Scientist: The surface this nanobody covers on a Vibrio ATPase is a largely hydrophobic patch of strands, bordered by loops and helical residues.

The target sequence is: MNHRLIDINKAYNGVLMASFAELCQTTRSQNDYIEISREYHTVLLSELPQIDSNNDDAARRFIALVDEFYERNVCLIISAAVPLNELYVGERLSFEFQRCESRLTEMQSQDYLSREHLA

The starting nanobody is: EVQLVESGGGLVQTGGSLRLSCTASGSTSNLQFMGWYRQVPGTQYELVAGITRGGTTFYEDSVKGRFTISRDNAKNTLYLQMNSLKPEDTGMYYCAGIAGIVSPPSWGQGTQVTVSS

Computed backbone of the complex, before any changes:
Amino acid sequence: MNHRLIDINKAYNGVLMASFAELCQTTRSQNDYIEISREYHTVLLSELPQIDSNNDDAARRFIALVDEFYERNVCLIISAAVPLNELYVGERLSFEFQRCESRLTEMQSQDYLSREHLA
Amino acid sequence: EVQLVESGGGLVQTGGSLRLSCTASGSTSNLQFMGWYRQVPGTQYELVAGITRGGTTFYEDSVKGRFTISRDNAKNTLYLQMNSLKPEDTGMYYCAGIAGIVSPPSWGQGTQVTVSS
Repeated sequence: MNHRLIDINKAYNGVLMASFAELCQTTRSQNDYIEISREYHTVLLSELPQIDSNNDDAARRFIALVDEFYERNVCLIISAAVPLNELYVGERLSFEFQRCESRLTEMQSQDYLSREHLA
Repeated sequence: EVQLVESGGGLVQTGGSLRLSCTASGSTSNLQFMGWYRQVPGTQYELVAGITRGGTTFYEDSVKGRFTISRDNAKNTLYLQMNSLKPEDTGMYYCAGIAGIVSPPSWGQGTQVTVSS
């Protein structure tokens, strides 16, 4: 029985907890992710589903989110149903998502995690 | 994989204290997040407290000032010190963890905390 690990859209000082649905399955733009990346040094993103071709708009938003967080050294922690290499199973964004996966892998590294947040 | 085992639950009177422990084993070197969750039967899980690999802590408003989360990396152990306990704190307490950025969460089996009037 799978229980939701991170269930709430809440903000603490410098920490945001939000669902994939809230961040990537709503009408958000790159400007929203820039603003989040400036305000929060740590983001816990919950309930990331496997993304298929019916959800390419959400995949595009997730790619944009990762790009902006990467640029500002945000610590991104993700609760997902599948491993990173199975996250995107669509076709149109396969190249972009491979780059996104590479960035997510780098964001786990000690070198990345030692960097200061760029507000 | 990370395996999580909780301990320290029990029955305590209002105003009392308990210390929960959660020992992690397996591939623990990349634990990015650990947290304590609780559930009263028939309700949703509620995050009680969390701690990141970098040492950032955060708490649900109802426990702030009463509960303290901490992590001993040498022992791979997460703690929750619970002071000034109230009957509303009664529930099953679970340790949870995320290893790596995109990985399934790991859960312990839970430890019961019961606070009597």

How do they meet?

Colleague: All the structures and binding changes here come from computation, not measurement. The binder's Phe33, in CDR1, rests on target Leu44 and Ile77, while Phe58, in CDR2, covers target Tyr12, Val15, Met17 and Leu44. CDR3 runs past target Ile77 to Ser79 and reaches Leu84, Leu104 and Gln108. Framework residues Tyr37 and Trp107 meet target Leu5.

Scientist: Does threonine in place of Gln32 in CDR1, with alanine in place of Gly100 in CDR3, improve recognition?

Colleague: No, predicted recognition worsens. Gln32 lies against target Ile77, which the shorter threonine hardly reaches, while position 100 only grazes target Gln108 either way. The lost packing may be the cost, but the substitutions are not separated.

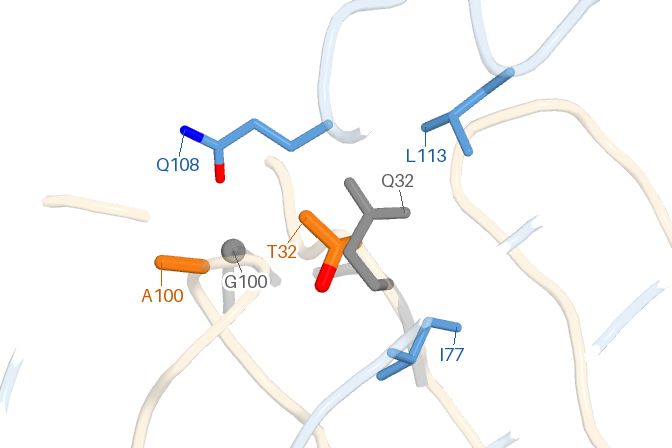
Threonine in place of Gln32 and alanine in place of Gly100 near target Ile77, Gln108 and Leu113, with old side chains gray, new ones orange and target residues blue. Dashes in these pictures mark polar contacts in a single prediction; the description keeps to bonds found in a majority of the models.

Scientist: Does leucine in place of Val102, in CDR3, make this a weaker binder?

Colleague: Yes, it is predicted to be far weaker. Valine nestles against target Pro83 and Leu84, and the mutant cannot be placed reliably. Leucine is also hydrophobic, so its extra length or different branching is the likely trouble.

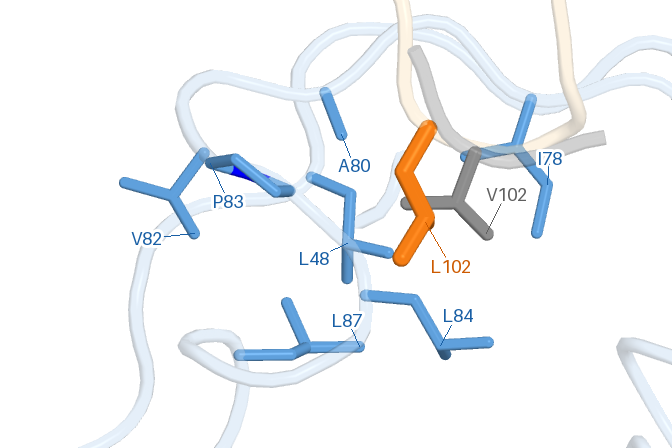
Leucine in place of Val102, among target Ile78, Pro83, Leu84 and Leu87.

Scientist: What follows from threonine in place of Arg53 in CDR2, plus leucine in place of Ile101 in CDR3?

Colleague: Decline, predicted to be steep. Arg53 only brushes the target, whereas Ile101 contacts target Ile78, Leu104 and Gln108, its backbone hydrogen-bonding to that glutamine. With no trustworthy structure for the mutant, neither substitution can take the blame.

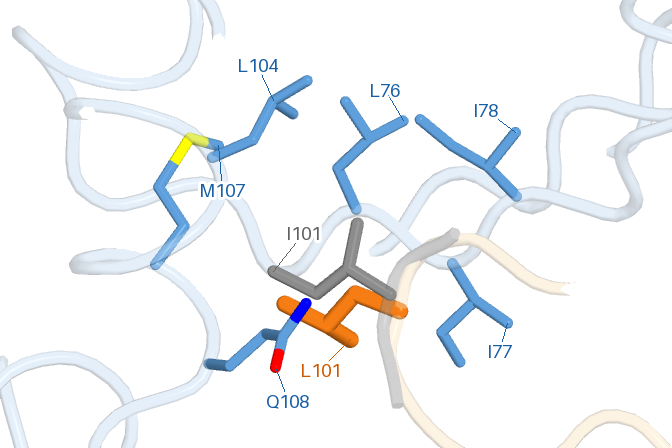
Leucine in place of Ile101, beside target Ile78, Leu104 and Gln108.

Scientist: Is aspartate in place of Ile98, with leucine in place of Pro105, both in CDR3, a gain-of-binding mutant?

Colleague: No, it loses heavily in predicted binding. Ile98 covers target Ile77 and Ser79, and Pro105 sits on target Leu5. The mutant's placement is uncertain, but burying a charge beside Ile77 would plausibly be costly.

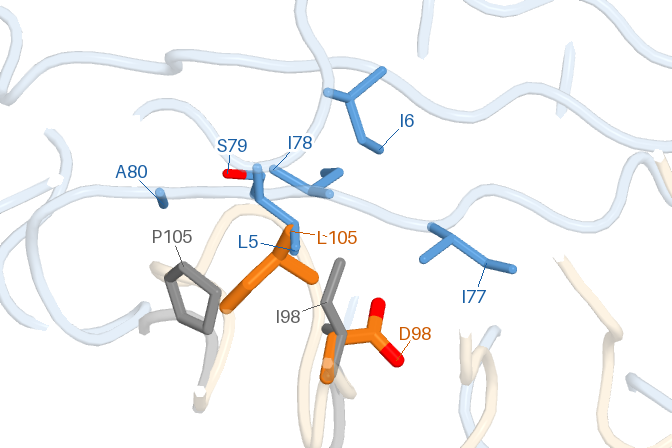
Aspartate in place of Ile98 and leucine in place of Pro105, overlaid on the earlier pose near target Leu5, Ile77 and Ser79.

Scientist: Which way does binding move with valine in place of Pro104 and isoleucine in place of Pro105, in CDR3?

Colleague: Nowhere much; the prediction is flat, so the starting design remains the incumbent. Isoleucine takes over proline's contact with target Leu5, and valine only skims target Ala80 and Ala81. Binder Ser103 gains a backbone hydrogen bond to target Ile78, without evident benefit.

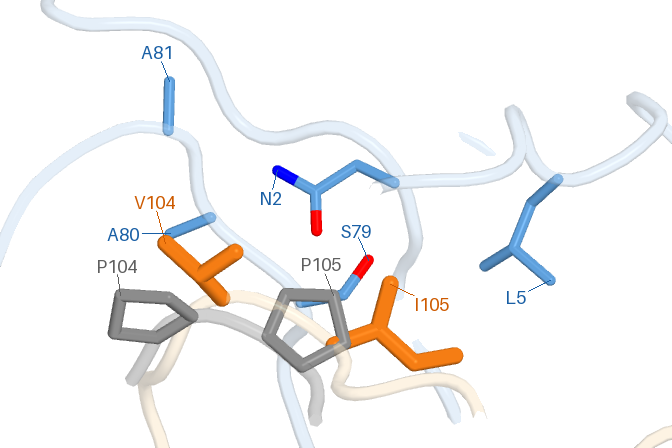
Valine in place of Pro104 and isoleucine in place of Pro105, near target Leu5, Ala80 and Ala81.

Scientist: Does aspartate in place of Asn30 in CDR1, with phenylalanine in place of Val102, give the target a stronger partner than the incumbent?

Colleague: No, a far weaker one is predicted, with no dependable binding geometry. Asn30 has no lasting target contact here, while Val102 touches target Pro83 and Leu84. Bulk at 102 is again a suspect, although the new charge could contribute.

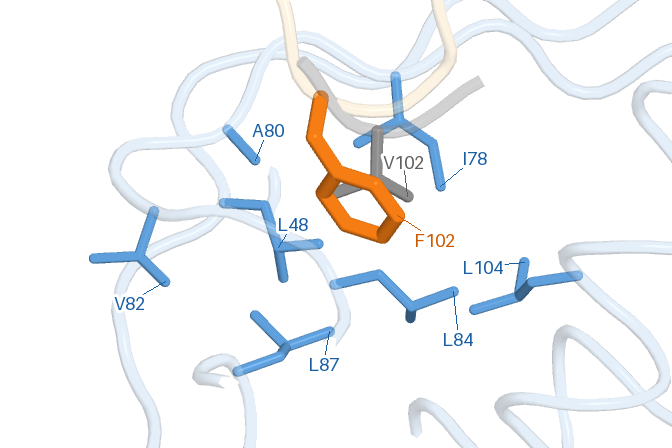
Phenylalanine in place of Val102, among target Ile78, Leu84, Leu87 and Leu104.

Scientist: Does tyrosine in place of Phe33 confer better recognition?

Colleague: Yes, predicted recognition improves, and this mutant becomes the incumbent. The ring still rests on target Leu44 and Ile77, and elsewhere binder Glu60 gains a hydrogen bond to target Tyr12. The added hydroxyl has no evident partner, so the local contacts leave the gain unexplained.

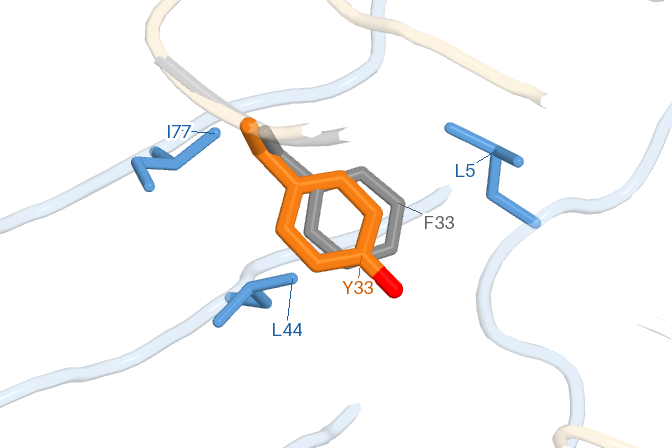
Tyrosine in place of Phe33, beside target Leu5, Leu44 and Ile77.

Scientist: Does arginine in place of Pro104 weaken the binder?

Colleague: No, computed binding is about unchanged, and proline stays. Where proline skims target Ala80 and Ala81, arginine forms a backbone-to-backbone hydrogen bond with Ala80. However, binder Ile98 and Pro105 lose their packing against target Leu5, perhaps cancelling the benefit.

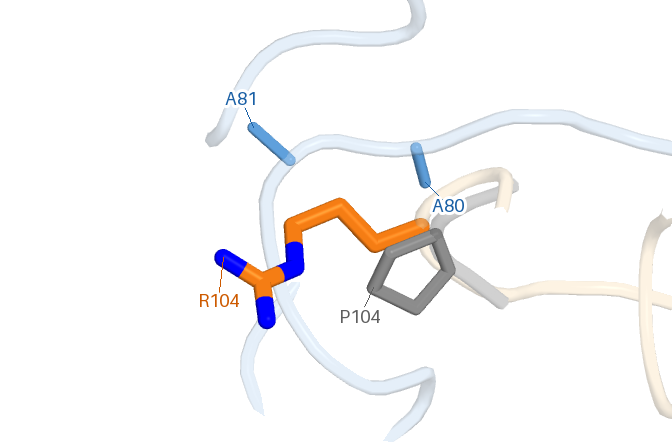
Arginine in place of Pro104, beside target Ala80 and Ala81.

Scientist: Give me a verdict on the effect of leucine in place of Ile101 together with arginine in place of Pro104.

Colleague: None, or nearly none, is predicted. Leucine keeps target Leu104 and Gln108, trades Leu76 and Met107 for Leu84 and Thr105, and loses the backbone hydrogen bonds. Arginine leans on target Ala81 and bonds to its backbone, possibly compensating. Leucine is thus tolerated in this setting, but the incumbent stays.

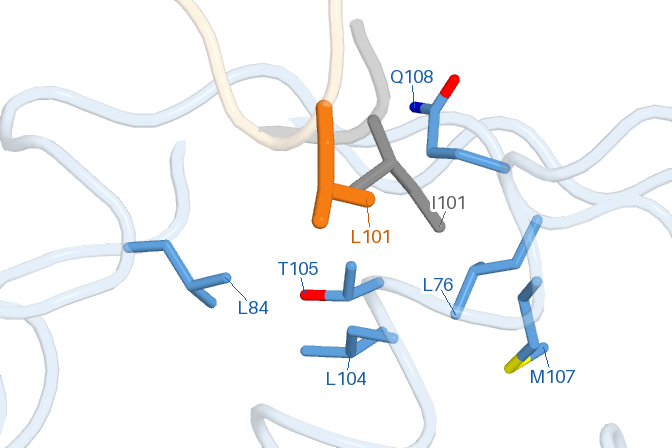
Leucine in place of Ile101, among target Leu76, Leu84, Leu104, Thr105, Met107 and Gln108.

Scientist: Should alanine in place of Ile101 count as a gain of binding?

Colleague: No, it is predicted to be neutral, and isoleucine stays. Alanine gives up target Leu76, Leu104 and Met107 and the backbone bond to Ile78, yet still touches and hydrogen-bonds to Gln108. The large side chain apparently matters less than its contacts suggest.

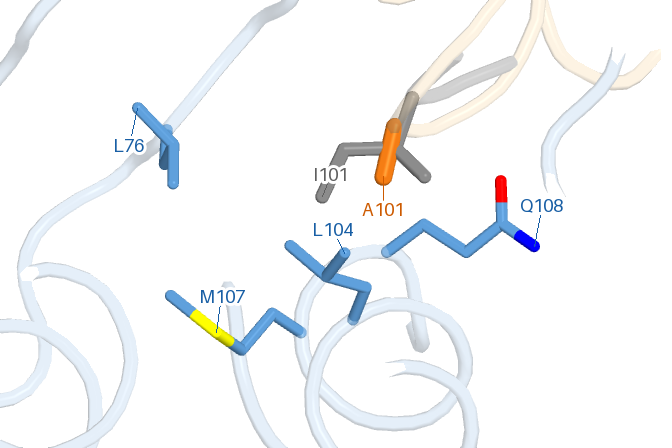
Alanine in place of Ile101, near target Leu76, Leu104, Met107 and Gln108.

Scientist: In which direction does binding go with leucine in place of Ser103 and glutamate in place of Pro104, in CDR3?

Colleague: Sharply downward, in the prediction. The backbone of Ser103 pairs with target Ile78 and Ala80, much as neighbouring strands do. Leucine instead lies on target Val82 and Pro83, and glutamate finds no stable partner. Binder Val102 picks up the bond to Ala80, suggesting the loop slips out of register.

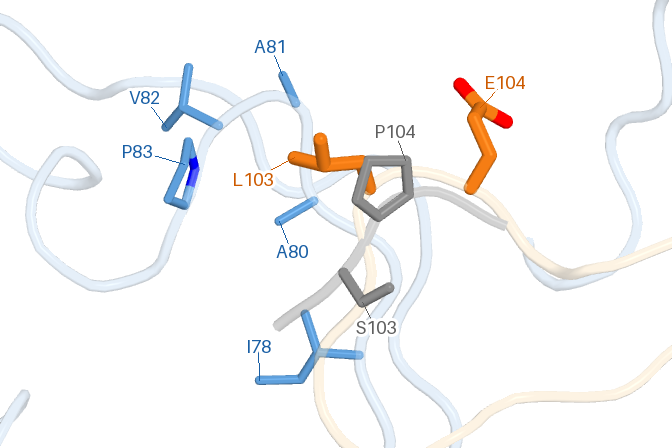
Leucine in place of Ser103 and glutamate in place of Pro104, near target Ile78, Ala80, Val82 and Pro83.

Scientist: Would phenylalanine in place of Val102, with tryptophan in place of Ser103, make a stronger partner than the incumbent?

Colleague: No, a weaker one, as modelled. Valine contacts target Ile78 and Leu84; phenylalanine loses Ile78 but spreads to Ala80, Pro83, Leu87 and Leu104. Tryptophan meets target Pro83 without serine's backbone pairing, and binder Trp107 leaves target His3. Added hydrophobic contact seems a poor exchange for the original fit.

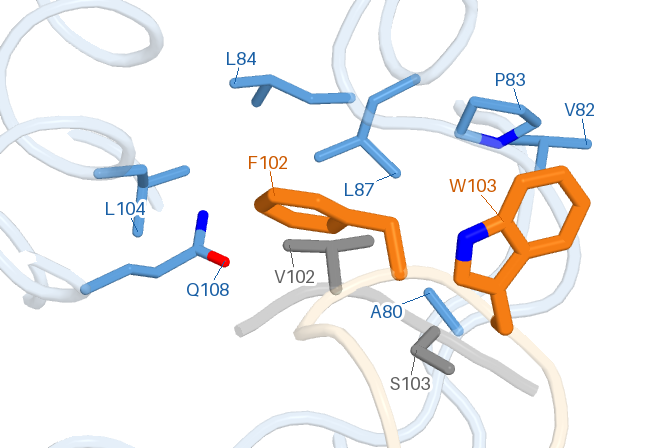
Phenylalanine in place of Val102 and tryptophan in place of Ser103, near target Ala80, Pro83, Leu84 and Leu87.

Scientist: Is recognition improved by alanine in place of Tyr33 and tyrosine in place of Phe58?

Colleague: No, predicted recognition is far worse, and no convincing arrangement emerges. Alanine removes the ring covering target Leu44 and Ile77, while tyrosine adds a hydroxyl to the ring that faces target Tyr12, Val15, Met17 and Leu44. Either a cavity or a buried polar group could be responsible.

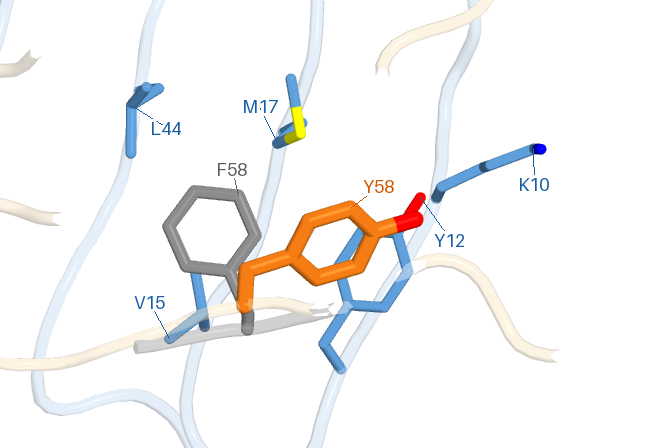
Tyrosine in place of Phe58, overlaid on the earlier pose near target Tyr12, Val15, Met17 and Leu44.

Scientist: Is the binder weaker with glycine in place of Ala96, at the base of CDR3, and alanine in place of Ser103?

Colleague: No, it is predicted to be stronger, and becomes the incumbent. Position 96 still only grazes target Leu5, and Ala103 keeps the backbone pairing with target Ile78 and Ala80. Binder Ile98 gains contact with target Ile6. Smaller residues may let the loop settle, though neither can be credited alone.

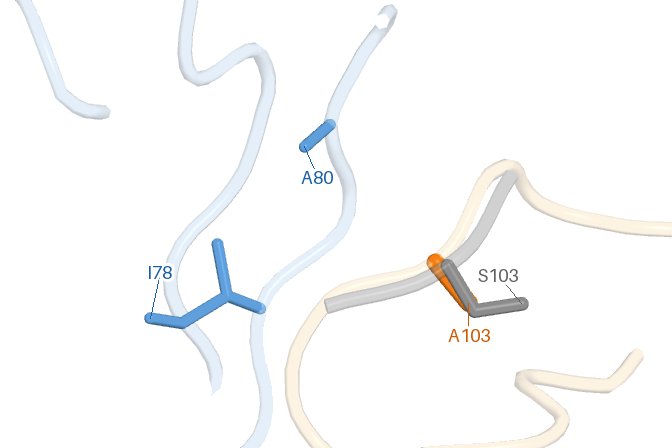
Alanine in place of Ser103, beside target Ile78 and Ala80.

Scientist: What verdict describes the effect of tyrosine in place of Val102?

Colleague: Decline, by prediction. Valine fits against target Ile78, Leu84 and Leu87, whereas tyrosine retains only Leu84. Backbone hydrogen bonds from binder Ile101 to target Gln108 and binder Ala103 to target Ile78 also disappear, as if the large ring displaces its neighbours.

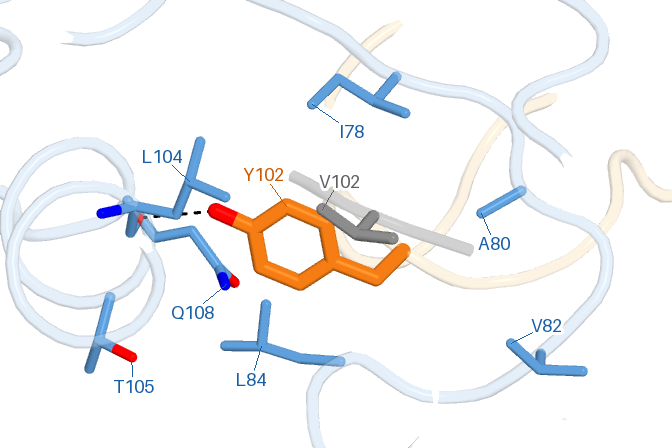
Tyrosine in place of Val102, near target Ile78, Leu84 and Gln108.

Scientist: Does glycine in place of Ala103, with arginine in place of Pro104, qualify as a gain of binding?

Colleague: Yes, it gains predicted binding and takes over as incumbent. Glycine preserves the backbone pairing, and arginine, like proline, hardly meets the target. Binder Gln32 gains a hydrogen bond to the backbone of target Gln108, and binder Pro105 reaches target Ser79. Arginine alone is neutral in an earlier incumbent, so glycine or the combination may be helping the loop adjust.

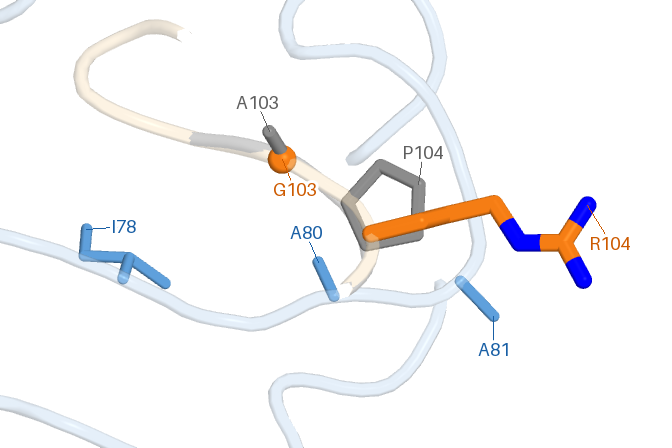
Glycine in place of Ala103 and arginine in place of Pro104, beside target Ile78, Ala80 and Ala81.

Scientist: Where does binding move with valine in place of Tyr33 and isoleucine in place of CDR2's Tyr59?

Colleague: Downward, as computed. Tyr33 spans target Leu5, Leu44 and Ile77, but valine reaches only Ile77, and binder Asn30 and Gln32 lose their hold on target Gln108. Position 59 merely brushes target Tyr12 either way, making the missing ring at 33 the likelier cause.

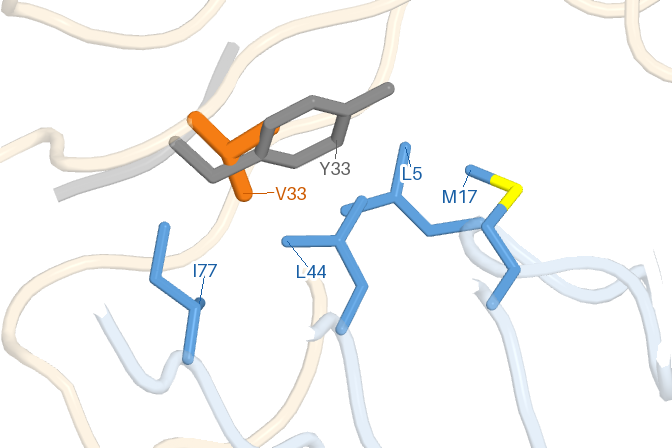
Valine in place of Tyr33, near target Leu5, Met17, Leu44 and Ile77.

Scientist: Does the target get a stronger partner from proline in place of Tyr33 and asparagine in place of Arg53?

Colleague: No, a far weaker one is expected. Proline keeps none of tyrosine's packing, and position 53 remains peripheral. Binder Asn30 and Gln32 lose their hydrogen bonds to target Gln108, and Gln32 leaves target Ile77. Proline may distort CDR1 as well as removing the ring, and new contacts from binder Thr52 and Ile101 apparently cannot compensate.

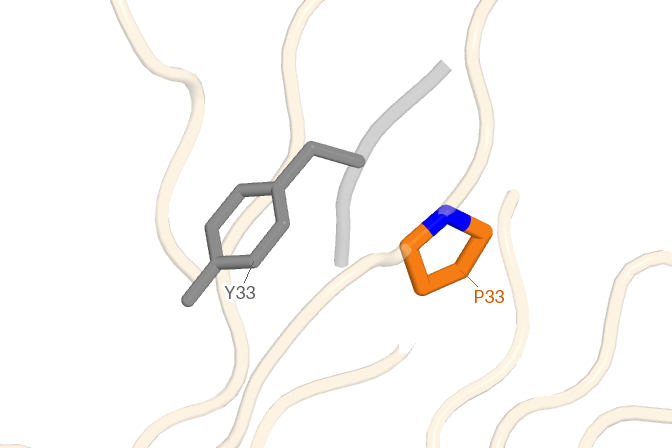
Proline in place of Tyr33, with the old binder laid onto the new pose and no target residue near enough to draw.

Scientist: Which design comes out best overall?

Colleague: It has tyrosine in place of Phe33, glycine in place of both Ala96 and Ser103, and arginine in place of Pro104. It is predicted to bind far better than the start, with a confidently modelled interface.

Its sequence is: EVQLVESGGGLVQTGGSLRLSCTASGSTSNLQYMGWYRQVPGTQYELVAGITRGGTTFYEDSVKGRFTISRDNAKNTLYLQMNSLKPEDTGMYYCGGIAGIVGRPSWGQGTQVTVSS

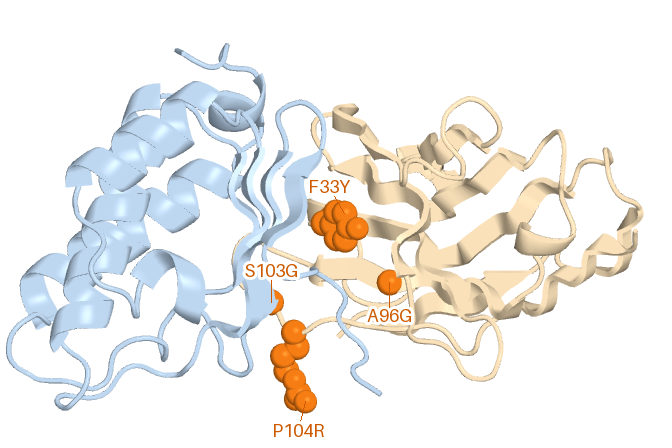
The whole final complex, with the target pale blue, the binder pale orange and side chains that differ from the start as orange spheres.

Scientist: What does this target want from a binder?

Colleague: The predictions favor hydrophobic cover for its strands. That means an aromatic ring at binder position 33, preferably tyrosine, over target Leu5, Leu44 and Ile77. The best design also keeps Phe58 on target Tyr12, Val15 and Met17, and Ile98 on target Ile77 and Ser79. Around these, binder Tyr37, Pro105 and Trp107 enclose target Leu5, binder Glu60 forms a salt bridge with target Lys10, and binder Asn30 and Gln32 hydrogen-bond to target Gln108.

In CDR3, they favor compact valine at 102 against target Ile78, Leu84 and Leu87, and a very small residue at 103 whose backbone pairs with target Ile78 and Ala80. Binder positions 101 and 104 are more forgiving. They argue against enlarging 102 and, on the evidence of paired substitutions only, against bulk at 103, a negative charge at 98 or losing the ring at 33.